# Swapping side chains on a minibinder for a ketosteroid isomerase-like protein

The target is a ketosteroid isomerase-like protein from Actinomycetes.

Target sequence: MPEAQIVFRAVDAQDLDTMTALFAADGRFIFGNQEPLVGIEAILGGNAAFFATVQGVAHRINRVFTVDATTIAETDVTYTRLDGKEVTLPTVSIWDVDAAGLITSYQVYADLGPVYAA

Starting binder: LRRIKRPGSLSKEEMVEIVEEIAKFLARKYGDEALARKARRDLLIAVKYGPREPFEQFARIFMALE

Here is the predicted structure of the unmutated complex.
């Protein structure tokens, strides 16, 4: 079971290898209203594309709930935009794991509009 | 920057050309070679592993910065 601190440290480091190693081979990553990224290659490529749009990401964990194989993490996430401005936005991340502790489904609920606003 | 075609219409060679143009744009716009190098590296990973839709979404963000 990947702990929330381990997950978000990998994201904040933009460590694509560590992030994708947390997933089952057929794992799914869903961000907001976007089409699911299915499988390790799609997760790697889709997250790389996102990281290109920001200078930095920093999670602050507010609350974590674990129910059976599901983790729900409430965070404030600070994005450093390409223009250097920082925006902090509320985010909820929910993931399920399999018997081996690998993530099978990872879903992010967030509105990133301010990250890309003029 | 090149106009983005419908999803699935770009070859990997065309995507790489777009990445190089984006990197040049970022270096000029922000005067920051390290930022441009990071964006280039990340975008090339996106081209290598697909799918095309995240790459095309990203390219549209850069077009909006012009």
């Amino acid at each position: 079971m990947p702990e929330a601190q381990i997950v978000f440290r990998a994201v904040d480091a933009q460590d694509l290898d560590t992030m994708t190693a947390l997933f089952a081979a057929d794992g799914r990553f869903i961000f907001g209203n976007q089409e699911p990224l299915v499988g390790i290659e799609a997760i790697l490529g889709g997250n790389a594309a996102f990281f290109a749009t920001v200078q930095g990401v920093a999670h602050r964990i507010n609350r974590v709930f674990t129910v059976d194989a599901t983790t729900i993490a409430e965070t404030d996430v600070t994005y450093t935009r390409l223009d250097g401005k920082e925006v902090t936005l509320p985010t909820v991340s929910i993931w399920d794991v399999d018997a081996a502790g690998l993530i099978t489904s990872y879903q992010v609920y967030a509105d990133l509009g301010p990250v890309y606003a003029a | 920057l090149r106009r983005i075609k419908r999803p699935g219409s770009l070859s990997k060679e065309e995507m790489v050309e777009i990445v190089e143009e984006i990197a040049k744009f970022l270096a000029r716009k922000y005067g920051d070679e390290a930022l441009a190098r990071k964006a280039r590296r990340d975008l090339l990973i996106a081209v290598k592993y697909g799918p095309r839709e995240p790459f095309e979404q990203f390219a549209r963000i850069f077009m909006a910065l012009e």

Every structure and outcome here comes from computational prediction, with nothing measured in the lab.

## 1. What does K38S/A46H/P51Y do to the binder?

Prediction: This variant scores far below the starting design, our first baseline. In the baseline, binder Lys38 hydrogen-bonds to target Gln14 and the backbone of Phe51 and Val54, Ala46 rests on target Ala49, and Pro51 meets target Leu37 and Ala42. The variant cannot be placed reliably. Serine is probably too short for lysine's bonds, though any of the swaps could be responsible.

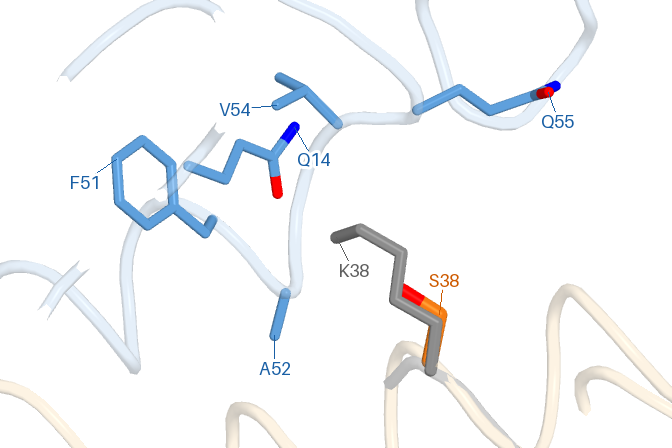
K38S laid onto the baseline pose, with the old side chain gray, the new one orange, and target residues including Gln14, Phe51 and Val54 blue. Throughout, dashed lines are the polar contacts of just the one model drawn; the text counts only contacts that most of the models share.

## 2. How does D42F/P51L fare?

Prediction: It is expected to be a much weaker binder. Baseline Asp42 lies against target Phe51 and Ala52, while Pro51 sits in the binder loop between helices 2 and 3. No dependable pose emerges. Phenylalanine may crowd the interface, or the loop may miss proline's rigidity.

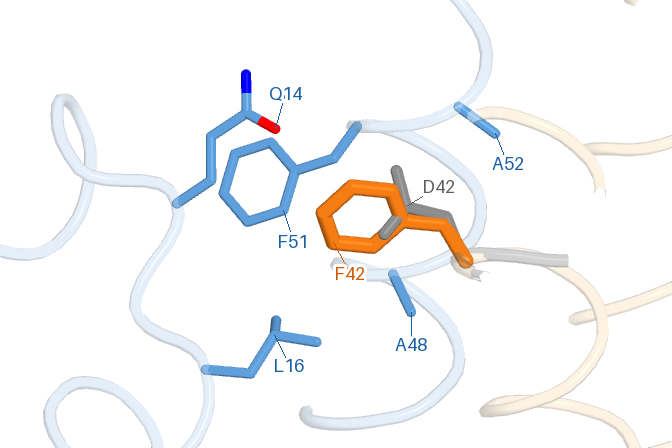
D42F beside target Ala48, Phe51 and Ala52.

## 3. What happens with L43D/I61Y/F62Y?

Prediction: The variant comes out far behind. Binder residue 61 keeps its contact with target Tyr116 and adds Thr53 and Leu82. Residue 62 stays on target Leu82 and gains packing and a backbone hydrogen bond at Ala52. However, Asp43 only grazes that alanine, where Leu43 sat snugly. Trading a hydrophobic contact for a charge may outweigh the gains, or the tyrosines may carry their own cost.

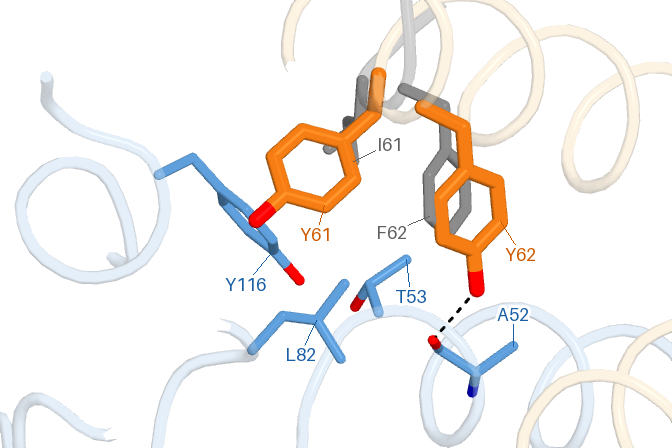
I61Y/F62Y with target Ala52, Thr53, Leu82 and Tyr116.

## 4. Where does K38Y/D42W land?

Prediction: Far below the baseline, with no trustworthy pose. Binder Lys38 and Asp42 sit one helical turn apart, both touching target Phe51. Two large aromatics plausibly overfill this space while giving up lysine's hydrogen bonds.

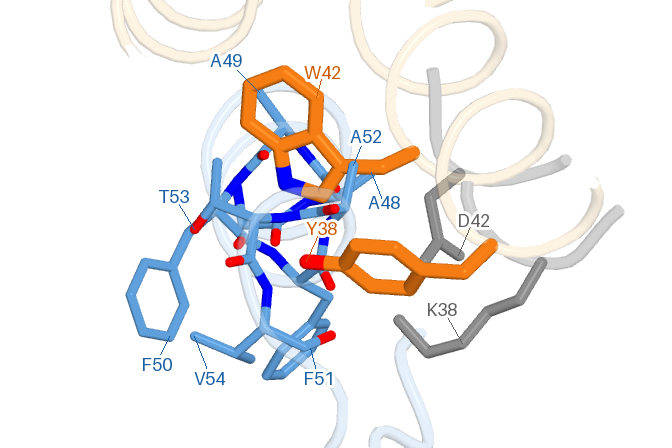
K38Y/D42W laid onto the baseline pose near target Phe51, Ala52 and Val54.

## 5. What comes of K38S/A39M/P54S?

Prediction: Much weaker binding is expected, and the docking is uncertain. The binder again loses Lys38. Ala39, which only brushes target Ala52, becomes bulkier, and Pro54, which lies on target Gly46, becomes polar. The lysine is a likely suspect, but its effect is not isolated.

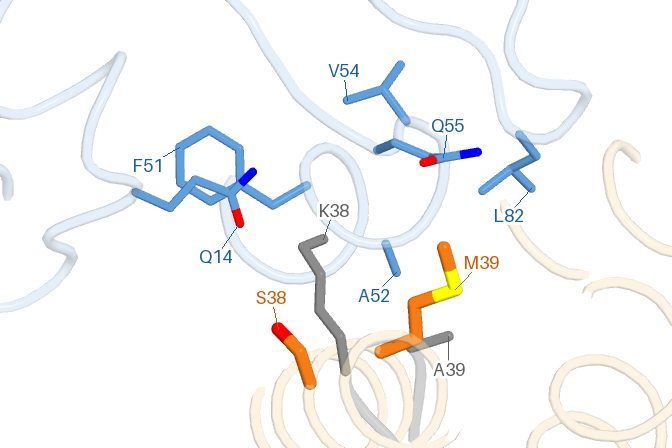
K38S/A39M with target Gln14, Phe51, Ala52 and Val54.

## 6. How does A46T/Y49S compare?

Prediction: It falls far behind, without a reliable placement. In the baseline, Ala46 fits against target Ala49, and Tyr49 covers target Glu41 and Leu44. Branched threonine may fit poorly at the first site, while serine probably cannot replace the ring's surface at the second.

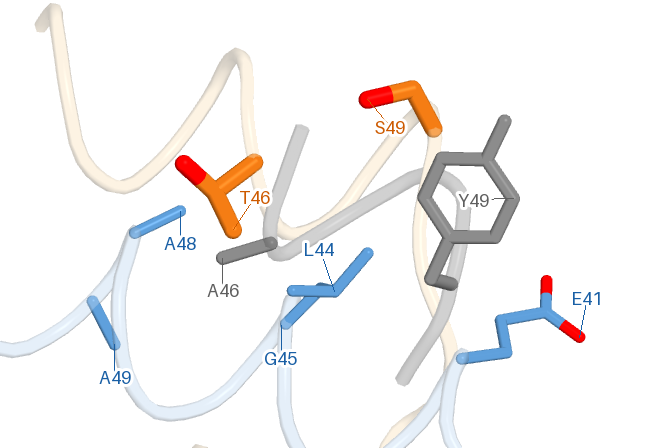
A46T/Y49S facing target Glu41, Leu44 and Ala49.

## 7. What about K38I/D42Y?

Prediction: This pair scores far below the baseline, and its contacts cannot be read with confidence. Isoleucine's side chain cannot donate the hydrogen bonds Lys38 makes to target Gln14, Phe51 and Val54. Tyrosine may also be too large for Asp42's place beside target Ala52.

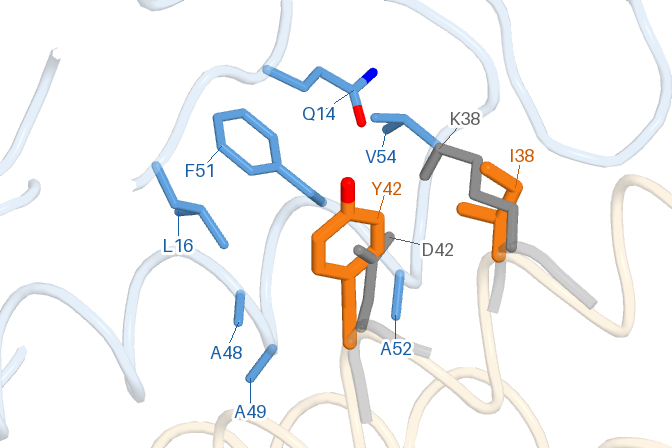
K38I/D42Y laid onto the baseline pose near target Gln14, Phe51 and Ala52.

## 8. What does E33P/E53K do?

Prediction: It comes out ahead and becomes the new baseline. Neither binder glutamate has a consistent target contact. Pro33 has none either, and Lys53 only skims target Glu35, so direct contacts explain little. Lysine may complement that acidic residue, and proline may steady the start of helix 2. In this new baseline, binder Phe58 and Phe62 also lie against more of the target.

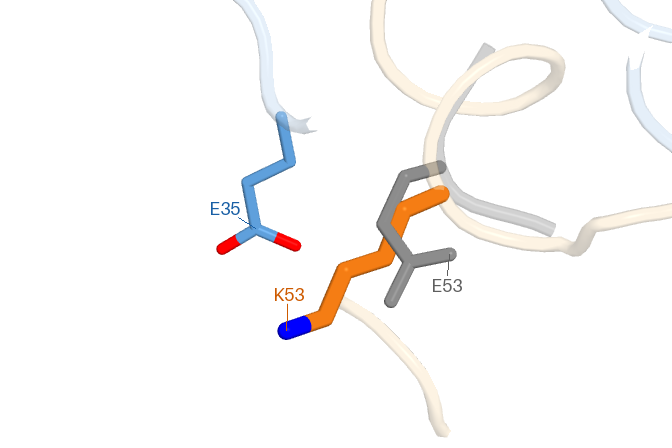
E53K near target Glu35.

## 9. How does A46P/F58A/F62M fare?

Prediction: It is expected to be a far weaker binder than the new baseline. Before the swaps, Ala46 touches target Ala49, Phe58 spans target Ala49, Phe50 and Thr53, and Phe62 meets target Ala52, Thr53 and Leu82. Afterward there is no credible pose. Losing both rings probably strips away hydrophobic packing, and proline could distort helix 2.

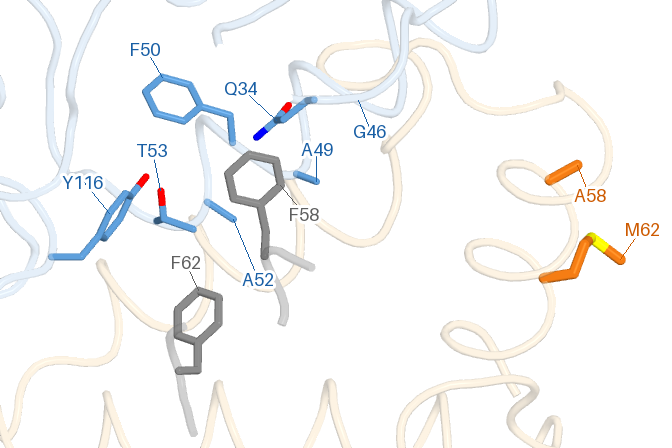
F58A/F62M laid onto the baseline pose near target Ala49, Phe50, Ala52 and Thr53.

## 10. What happens with P54T/M63E/E66Q?

Prediction: The variant scores above the baseline, and all three swaps carry forward alongside E33P/E53K. Binder Thr54, like the proline it replaces, only brushes target Leu37, Gly46 and Ala49. Positions 63 and 66 make no lasting target contact before or after. The contacts leave this gain unexplained.

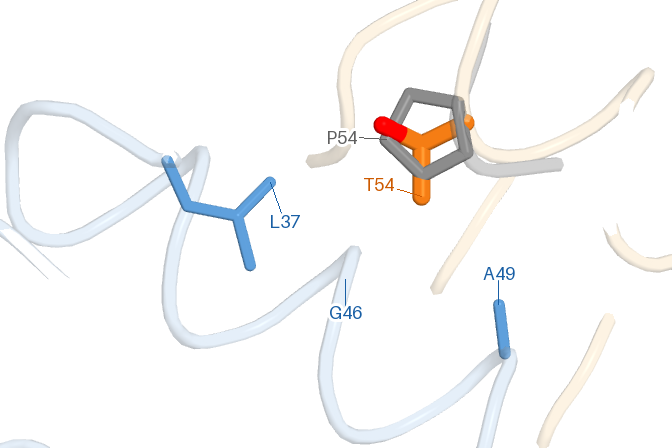
P54T beside target Leu37, Gly46 and Ala49.

## 11. Where does Y49I/F58D land?

Prediction: Far behind the updated baseline, with its placement unresolved. The binder gives up one ring on target Glu41 and Leu44 and another on target Ala49, Phe50 and Thr53. Burying a charged aspartate against that second, largely nonpolar patch is probably costly.

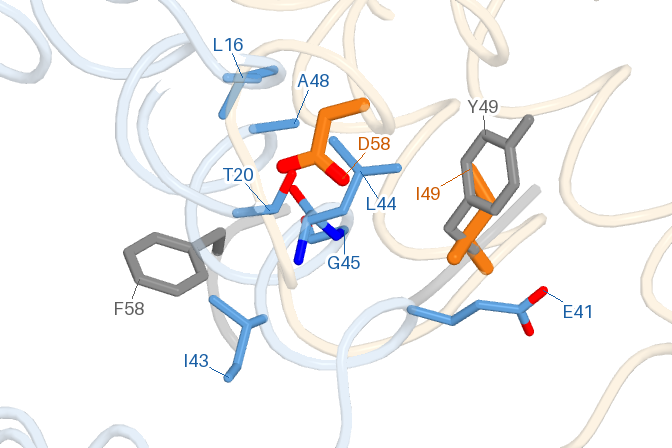
Y49I/F58D laid onto the baseline pose, with target Glu41, Leu44 and Ala48.

## 12. How does D42N/F58Y/Q66D compare?

Prediction: It scores about level, so the baseline stays. Binder Tyr58 preserves phenylalanine's packing and adds a hydrogen bond to target Gln34. Asn42 keeps target Ala52 but trades Phe51 for Ala48, and position 66 still has no steady contact. Elsewhere, binder Leu35 loses target Gln55 and binder Ile45 loses target Leu16, so gains and losses may cancel.

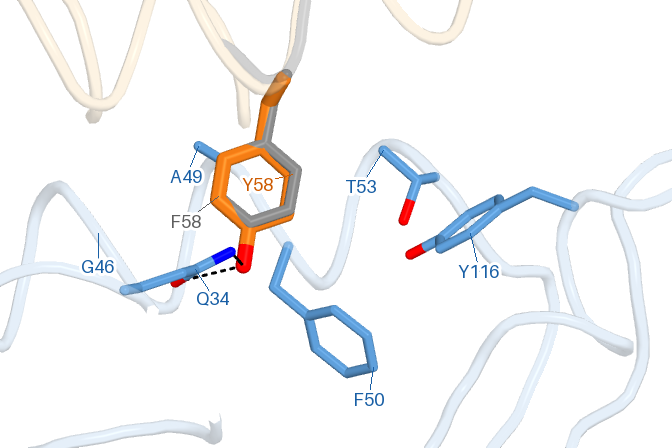
F58Y with target Gln34, Ala49, Phe50 and Thr53.

## 13. What comes of K38T/A46W/F62L?

Prediction: A much weaker binder is expected, and no convincing complex forms. Threonine likely cannot reach Lys38's hydrogen-bond partners, tryptophan may collide with target Ala49 where alanine fits, and leucine offers less surface than Phe62 to target Ala52, Thr53 and Leu82. Their separate costs are unknown.

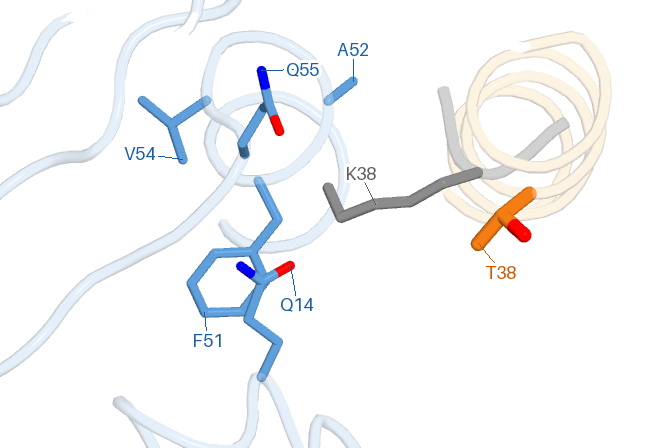
K38T laid onto the baseline pose near target Gln14, Phe51 and Val54.

## 14. What about L26F/L43V/F58W?

Prediction: It comes out far behind, lacking a dependable pose. Baseline Leu26 grazes target Leu82, Leu43 rests on target Ala52, and Phe58 covers target Ala49, Phe50 and Thr53. The larger side chains at 26 and 58 may crowd their surroundings, while valine is shorter than leucine and less suited to a helix.

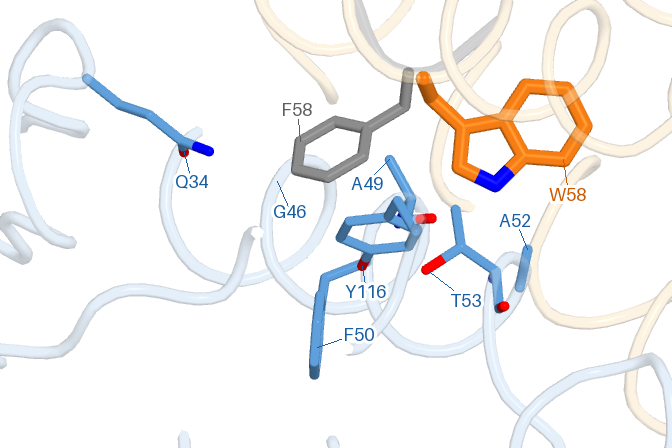
F58W with target Gln34, Ala49, Phe50 and Thr53.

## 15. What does D32N/D42N do?

Prediction: It roughly ties with the baseline, and neither swap is kept. Binder Asn32 lightly touches target Gln55, where aspartate had no steady contact. Asn42 again shifts from target Phe51 to Ala48 while retaining Ala52. Binder Ala39 settles onto target Ala52, and binder Ile45 loses target Leu16. The charge at position 42 appears dispensable.

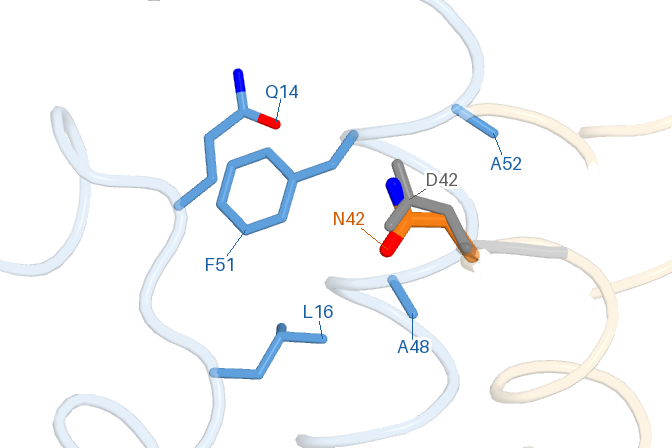
D42N beside target Ala48, Phe51 and Ala52.

## 16. How does L43V/F62Y fare?

Prediction: The pair scores far below the baseline and cannot be docked with confidence. Binder Leu43 and Phe62 both press on target Ala52, so shortening one and adding a hydroxyl to the other may disturb a shared fit. Variant 3 also changes both positions, leaving their individual roles unsettled.

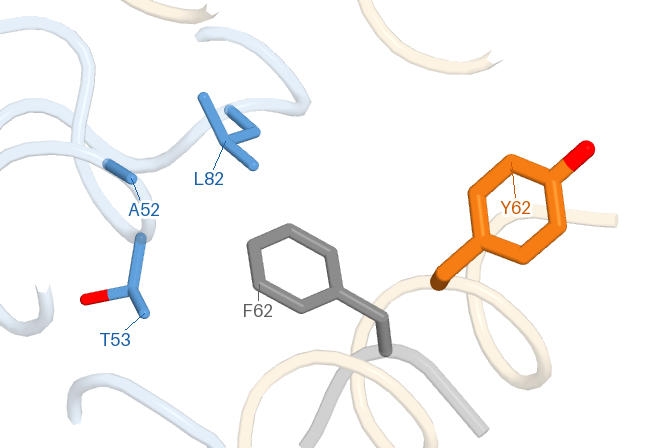
F62Y near target Ala52, Thr53 and Leu82.

## The resulting design

The best design is variant 10, which carries E33P/E53K/P54T/M63E/E66Q. It comes out far ahead of the start in the prediction, with a confidently modelled interface.

Final sequence: LRRIKRPGSLSKEEMVEIVEEIAKFLARKYGDPALARKARRDLLIAVKYGPRKTFEQFARIFEALQ

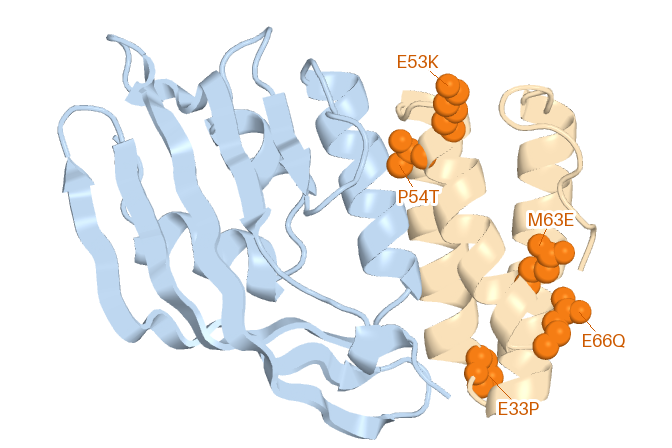
The final complex, with the target pale blue, the binder pale orange and the side chains that differ from the start as orange spheres.

## What does this target want from a binder?

Along binder helix 2, the predictions favor a long hydrogen-bond donor, Lys38, reaching target Gln14 and the backbone of Phe51 and Val54. They also favor a compact polar residue at 42, either aspartate or asparagine, leucine at 43, a small alanine at 46 and tyrosine's ring at 49. On helix 3, they favor Phe58 and Phe62 over the patch around target Thr53, with tyrosine apparently tolerated at 58.

Binder Tyr30, Leu35, Ile45, Pro51, Gln57 and Ile61 complete the modelled packing. Of these, only Pro51 and Ile61 are ever swapped, always in variants that fall far behind.

Because every variant combines swaps, these preferences are inferences. The predictions argue against replacing Lys38, putting aromatics at 42, enlarging Ala46, removing the rings at 49 or 58, or changing Leu43 and Phe62 together. They favor preserving this central set and adjusting positions at or beyond the rim of the interface, where both gains arise.